# Mutating a nanobody against a bacterial DUF302 protein

The target was a bacterial protein containing a DUF302 domain. The site lay along a helix of mixed charged and hydrophobic residues, with a neighboring strand and loops.

Target sequence: MISQEQAIGFSVELDEEFESVKEKVIEALKVEGFGVLTEIDVKATLKKKLDVDFHPYQILGACNPPLAYEALKIAPHVGLLLPCNVIVNQITDDRVNVSFIDPVLMMEVASEPALKGVAEDAKARLLRVMASLEGEVD

Starting nanobody: EVQLVESGGGLVQPGGSLRLSCAASDYTSNIEETGWYRQAPGKGREFVAAIDKDGSIDYADSVKGRFTISRDNSKNTVYLQMNSLRAEDTAVYYCAAFVRTPTIRVYWGQGTQVTVSS

A model of the two together, with the target as the first chain:
Amino acid sequence: MISQEQAIGFSVELDEEFESVKEKVIEALKVEGFGVLTEIDVKATLKKKLDVDFHPYQILGACNPPLAYEALKIAPHVGLLLPCNVIVNQITDDRVNVSFIDPVLMMEVASEPALKGVAEDAKARLLRVMASLEGEVD
Amino acid sequence: EVQLVESGGGLVQPGGSLRLSCAASDYTSNIEETGWYRQAPGKGREFVAAIDKDGSIDYADSVKGRFTISRDNSKNTVYLQMNSLRAEDTAVYYCAAFVRTPTIRVYWGQGTQVTVSS
Repeated sequence: MISQEQAIGFSVELDEEFESVKEKVIEALKVEGFGVLTEIDVKATLKKKLDVDFHPYQILGACNPPLAYEALKIAPHVGLLLPCNVIVNQITDDRVNVSFIDPVLMMEVASEPALKGVAEDAKARLLRVMASLEGEVD
Repeated sequence: EVQLVESGGGLVQPGGSLRLSCAASDYTSNIEETGWYRQAPGKGREFVAAIDKDGSIDYADSVKGRFTISRDNSKNTVYLQMNSLRAEDTAVYYCAAFVRTPTIRVYWGQGTQVTVSS
């Protein structure tokens, strides 16, 4: 059943320009120790590969190296779920959604209870990132 | 929708103490975390302290050892005890609640001013 709501992450909507939001997200991630290791420009990729006009949609692969190192030491195969993805998604001309993967849910998918401390630390940091995006209005 | 009301701000001398309170209209909701943020003029909101649903606590490095967050579930209230206050602690302090319904959304209080000045 695909109609039920299933939360794999958390999000905030901002009344700001897409590129400005992306820059704020990258800076807020840095404050919490996350570097962006990968970027996927979905709009550009879909235009190039399929000749499809898609709205601005960016996937950022965010990594906190100490947390990633601990996670990989505990469970090497958890790399299938890394890095922590953050999405910047243009909803309307004036609204941008920023979504974060919930690291605690990633741990549950991986069935690795030994990751609990790392996952909770990562989640707390990403919640702070999300909160900081709202605090820079004006 | 969760409604948050902060109180306890004011003017205090350096080295003084204040206790902030954040009362929620519906703390029985699926609150994942409640925290305190602050915003000084011309700056963004910065994290201060948080307590999650399991009782785990985080502090910003700048306040560790001086500030204490606590929760009284019987009153649906989260507190921030601020000791050894300094001029750089001057800011509007905001309570934030992260509520799952079914995705996590953040809700903010109106803010309470803390001013540390001789």

All structures and binding outcomes described here were predicted by computation rather than measured. Residues are numbered sequentially along each chain, without an antibody numbering scheme.

## Ser56→Thr

The first variant added a methyl group to binder Ser56, a CDR2 residue with no lasting target contact. The calculation was essentially indifferent, and the starting design stayed in place. Thr56 made no lasting contact either.

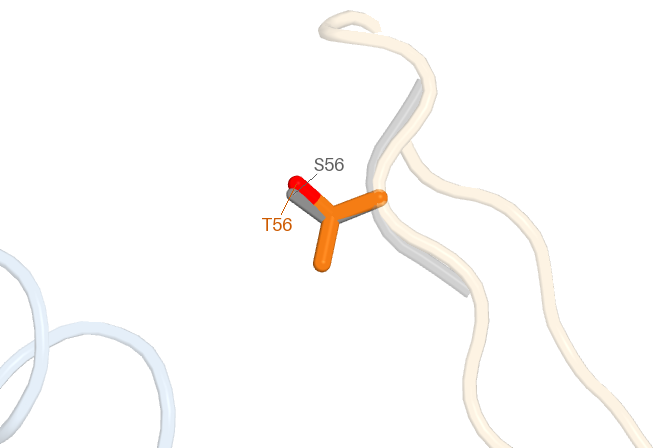
Ser56→Thr, with the old side chain gray and the new one orange; target residues, blue in other close-ups, are too distant to appear. Each close-up shows one of several predicted models, with close polar atoms joined by dashes; the discussion ignores those that don't recur across predictions.

## Pro102→Phe and Ile104→Asn

In CDR3, Pro102 grazed target Glu5 and Ala7, while Ile104 rested against target Phe10 and Leu127. The pair of mutations was strongly disfavored and was dropped. The nanobody could not be placed reliably. A polar amide probably suited that hydrophobic patch poorly, although Phe102 may have contributed.

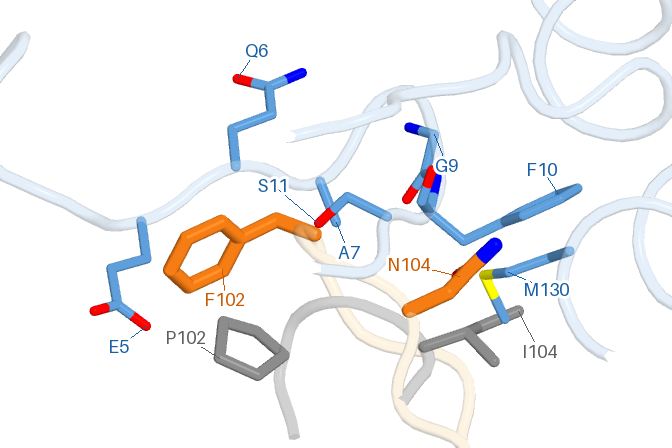
Ile104→Asn and Pro102→Phe, overlaid on the earlier pose near target Glu5, Ala7, Phe10 and Met130.

## Asp58→Phe

Asp58 in CDR2 formed a salt bridge with target Arg128. The calculation favored phenylalanine here, making this the best design so far.

The ring lay against target Glu120, Asp121 and Ala124. Binder Ser56 gained a hydrogen bond to Glu120, while framework Arg45 lost contact with target Gly135. Covering the helix near a small alanine may have been worth more than the salt bridge, since water competes for exposed charges.

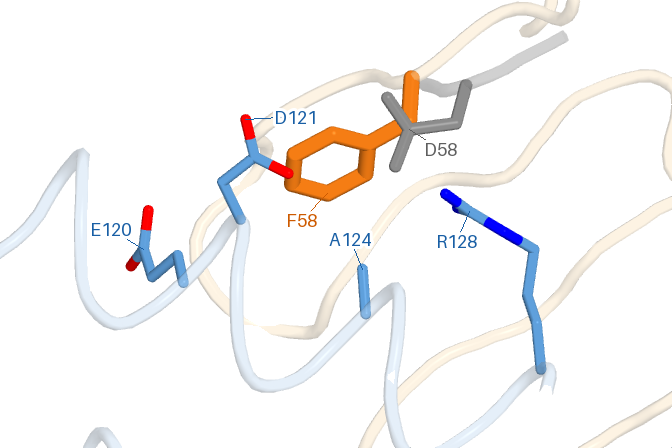
Asp58→Phe beside target Glu120, Asp121, Ala124 and Arg128.

## Glu32→Ser, Glu33→Gly, Asp54→Trp and Pro102→His

In CDR1, Glu32 formed a salt bridge with target Lys123, and Glu33 touched target Leu127. Asp54 in CDR2 paired with target Lys116 but sat near the like charge of Glu120. Binder Pro102 now had no stable contact.

This variant was heavily disfavored and set aside. No dependable binding geometry emerged. Removing both CDR1 contacts was one possible cause, but the four mutations could not be judged separately.

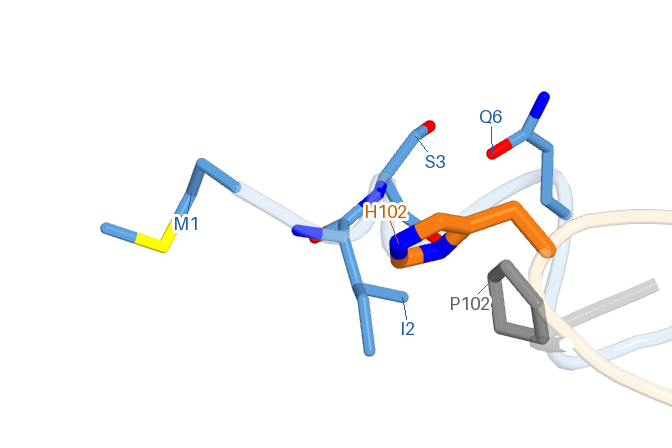
Pro102→His, overlaid on the earlier pose near target Met1, Ile2, Ser3 and Gln6.

## Asp54→Ser, Ser56→Thr and Val106→Leu

Binder Asp54 still lay near target Lys116 and Glu120, and binder Ser56 hydrogen-bonded to Glu120. Val106 in CDR3 touched target Glu134. Favored by the calculation, all three mutations were carried forward.

Ser54 gave up the salt bridge and joined Thr56 in hydrogen bonding to Glu120. Leu106 reached target Ala131 as well as Glu134, though binder Thr103 lost a hydrogen bond to the backbone of target Ser11. Relief of charge repulsion and broader hydrophobic packing could both have helped.

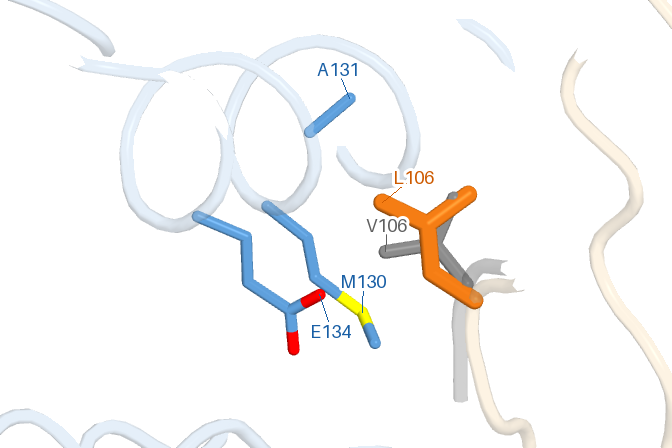
Val106→Leu beside target Met130, Ala131 and Glu134.

## Glu33→Asn and Ser54→Gly

Binder Glu33 leaned on target Leu127, and Ser54 offered its hydroxyl to target Glu120. The calculation disfavored this variant, so neither mutation was kept. Asn33 still touched Leu127, but Gly54 had no persistent contact. Losing the hydrogen bond was a plausible cost.

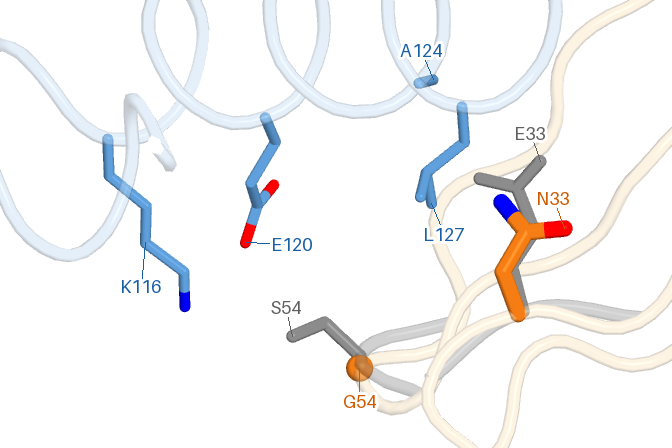
Glu33→Asn and Ser54→Gly with target Lys116, Glu120, Ala124 and Leu127.

## Asp52→Thr, Ile57→Thr, Pro102→Gly and Arg105→Phe

Asp52 in CDR2 held a negative charge near target Glu120, and binder Pro102 brushed target Glu5. Neither Ile57 in CDR2 nor Arg105 in CDR3 consistently touched the target. The combination was favored and became the best design so far.

Thr52 lightly touched Glu120, Gly102 skimmed target Gln4 and Ala7, and Thr57 and Phe105 stayed out of regular contact. Elsewhere, binder Glu33 met target Ala124, binder Arg45 met target Val137, and binder Arg100 hydrogen-bonded to the backbone of target Gly9. Framework Tyr37 and Trp108 lost contact with target Ala131. Removing another acid near Glu120 may have helped, as may a more flexible CDR3.

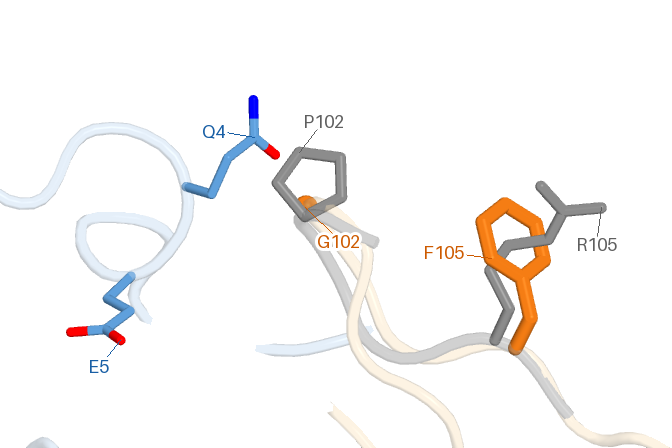
Pro102→Gly and Arg105→Phe with target Gln4 and Glu5.

## Ser54→Arg and Ile104→Val

Binder Ser54 hydrogen-bonded to target Glu120, while Ile104 nestled against target Phe10, Leu127 and Met130. The variant was disfavored and went no further.

Arg54 made a salt bridge with Glu120, but the shorter Val104 reached only Phe10. The lost hydrophobic packing perhaps outweighed the new charge pair.

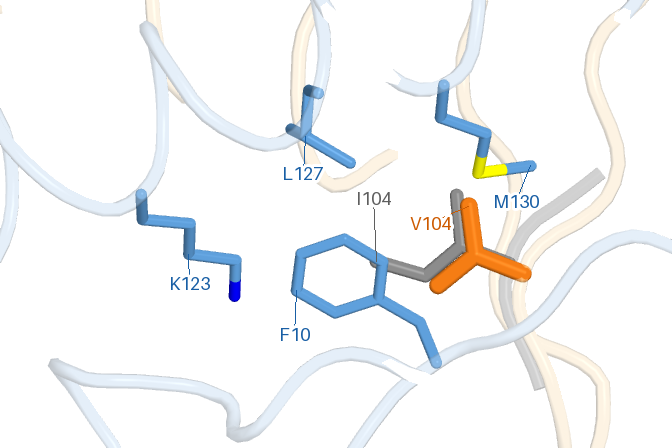
Ile104→Val beside target Phe10, Lys123, Leu127 and Met130.

## Thr52→Ile, Thr56→Ser, Phe58→Tyr and Phe98→His

Binder Thr52 grazed target Glu120, Thr56 hydrogen-bonded to it, and Phe58 covered it along with Asp121 and Ala124. Phe98 in CDR3 lay across target Leu127, Met130 and Ala131.

The calculation strongly disfavored the set, leaving the best design so far unchanged. With no trustworthy placement of the nanobody, new contacts could not explain the result. A more polar ring at position 98 was one suspect.

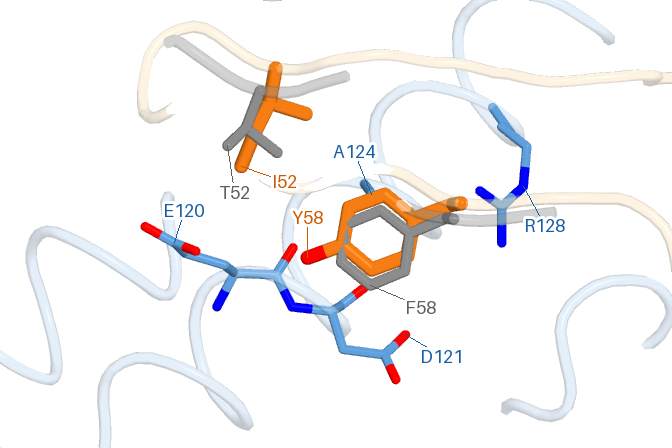
Phe58→Tyr and Thr52→Ile with target Glu120, Asp121, Ala124 and Arg128.

## Thr34→Asn and Thr101→Phe

Thr34 in CDR1 had no sustained target contact, and Thr101 in CDR3 only brushed target Gln4. This pair was favored by the calculation and retained. Neither new side chain made a lasting contact, so the contacts left the gain unexplained.

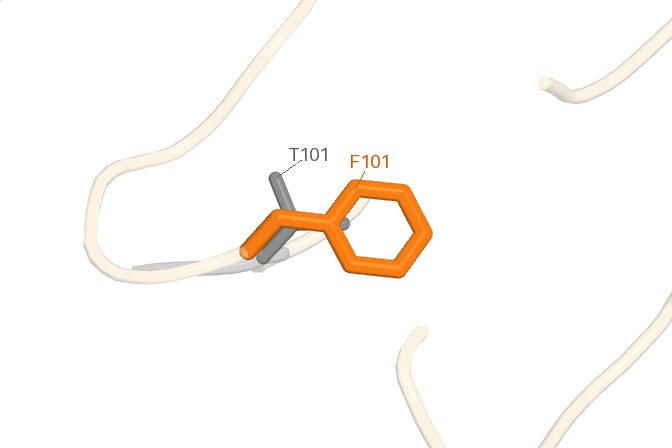
Thr101→Phe, with no target residue near enough to be drawn.

## Phe58→His and Ile104→Phe

Binder Phe58 sat over target Glu120, Asp121 and Ala124, and Ile104 against target Phe10, Leu127 and Met130. Sharply disfavored, the variant was discarded. Its position on the target was uncertain. His58 may have packed less well, or Phe104 may have been too bulky.

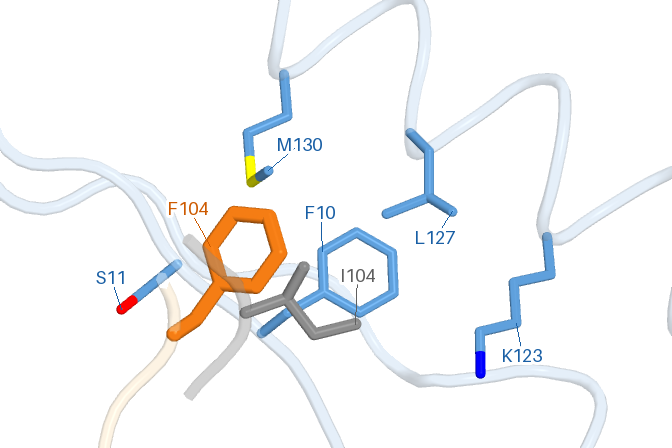
Ile104→Phe, overlaid on the earlier pose near target Phe10, Leu127 and Met130.

## Thr52→Ile

By now, binder Thr52 was packed against target Glu120. The calculation disfavored isoleucine, and threonine stayed. Ile52 kept that contact, but binder Glu33 no longer touched target Ala124. A small polar side chain seemed to suit this acidic neighbor better than a larger hydrophobic one.

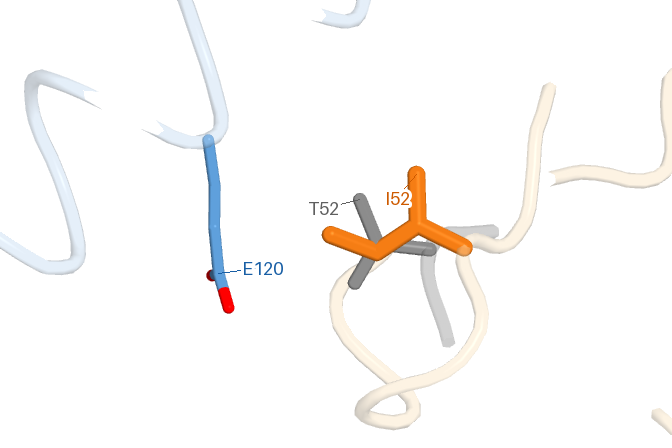
Thr52→Ile beside target Glu120.

## Thr56→Ser, Phe58→Tyr and Phe98→His

These mutations recurred, this time leaving binder Thr52 intact. Thr56 and Phe58 contacted the helix around target Glu120, while Phe98 spanned target Leu127, Met130 and Ala131. The trio was disfavored by a wide margin and was not adopted.

Ser56 preserved the hydrogen bond to Glu120, but Tyr58 touched only target Asp121 and Ala124, and His98 only Leu127. Binder Glu33, Thr52 and Arg100 also lost their respective contacts with target Ala124, Glu120 and Gly9. Reduced packing by either ring, or both, was a likely cause.

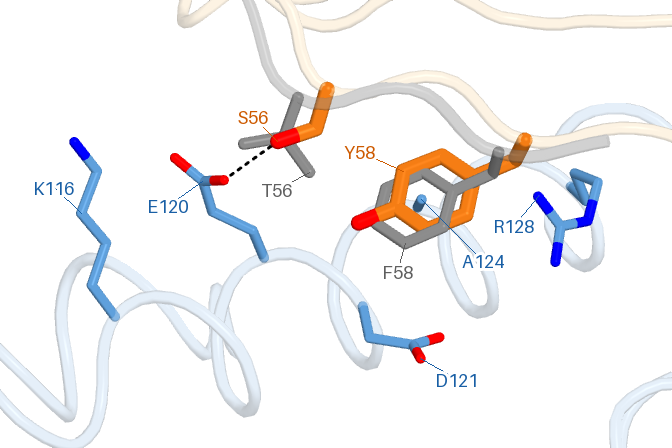
Phe58→Tyr and Thr56→Ser with target Lys116, Glu120, Asp121, Ala124 and Arg128.

## Thr52→Arg, Phe98→Leu and Phe105→Ser

Binder Thr52 touched target Glu120, Phe98 covered target Leu127, Met130 and Ala131, and Phe105 had no regular partner on the target. The calculation heavily disfavored these mutations, and none was kept. No reliable complex was predicted. Losing the Phe98 ring may have mattered, but its effect was not isolated.

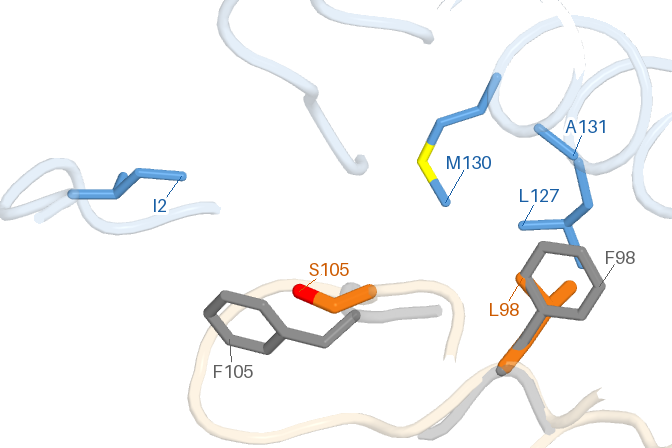
Phe98→Leu and Phe105→Ser, overlaid on the earlier pose near target Ile2, Leu127, Met130 and Ala131.

## Ile104→Trp

This single mutation enlarged the binder side chain that met target Phe10, Leu127 and Met130. It was strongly disfavored, so isoleucine remained.

Trp104 kept Phe10 and Leu127, reached target Lys123 and hydrogen-bonded to the backbone of target Gly9, but lost Met130. Binder Arg100 lost its own bond to Gly9, and Thr52 its packing against target Glu120. Binder Tyr37 regained target Ala131, and binder Glu32 was no longer near the like charge of target Asp102. Despite these gains, the large ring probably disturbed the overall fit.

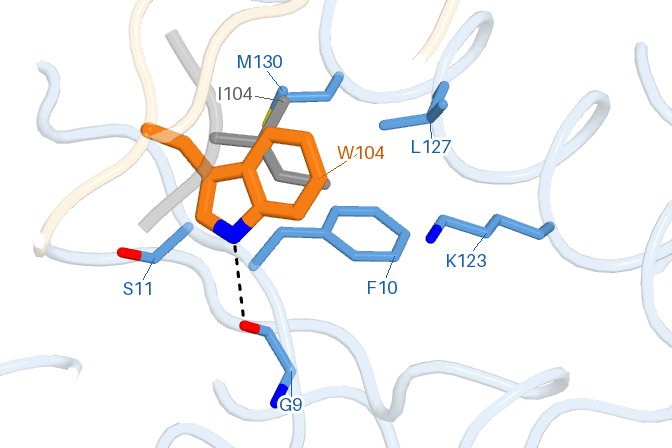
Ile104→Trp among target Gly9, Phe10, Lys123, Leu127 and Met130.

## The final design

The best design overall was the variant that added Thr34→Asn and Thr101→Phe, and the calculation strongly favored it over the start. It also carried Asp52→Thr, Asp54→Ser, Ser56→Thr, Ile57→Thr, Asp58→Phe, Pro102→Gly, Arg105→Phe and Val106→Leu. Its interface was predicted with confidence.

Final sequence: EVQLVESGGGLVQPGGSLRLSCAASDYTSNIEENGWYRQAPGKGREFVAAITKSGTTFYADSVKGRFTISRDNSKNTVYLQMNSLRAEDTAVYYCAAFVRFGTIFLYWGQGTQVTVSS

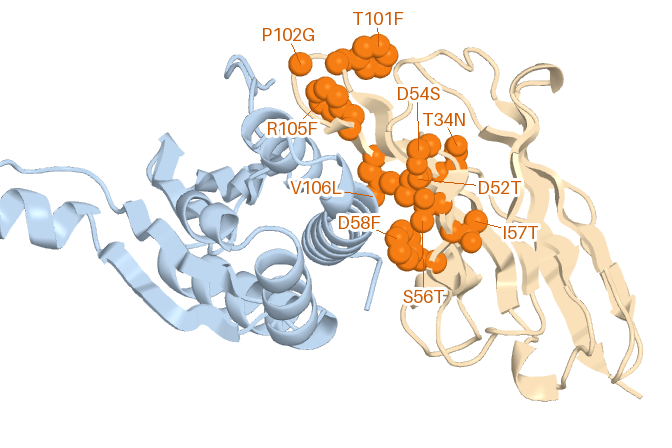
The final complex, with the target pale blue, the binder pale orange and the mutated side chains as orange spheres.

## What this target wants from a binder

The predictions favored a closely fitted hydrophobic center, with binder Phe98, Ile104 and Leu106 covering target Phe10, Leu127, Met130 and Ala131. Further along the helix, they preferred phenylalanine to aspartate at binder position 58, the only gain traced to a single mutation.

Around target Glu120, the favored designs came to carry small, neutral hydroxyl side chains: Thr52, Ser54 and Thr56. Salt bridges from binder Glu32 to target Lys123 and from binder Arg100 to target Asp102 appeared in both the starting and final models, as did packing of framework Phe47 against target Arg128.

The predictions argued against crowding Glu120 with acids and against isoleucine at binder position 52. Every variant that replaced Phe58, Phe98 or Ile104 was disfavored, although among these only Ile104→Trp was tested alone.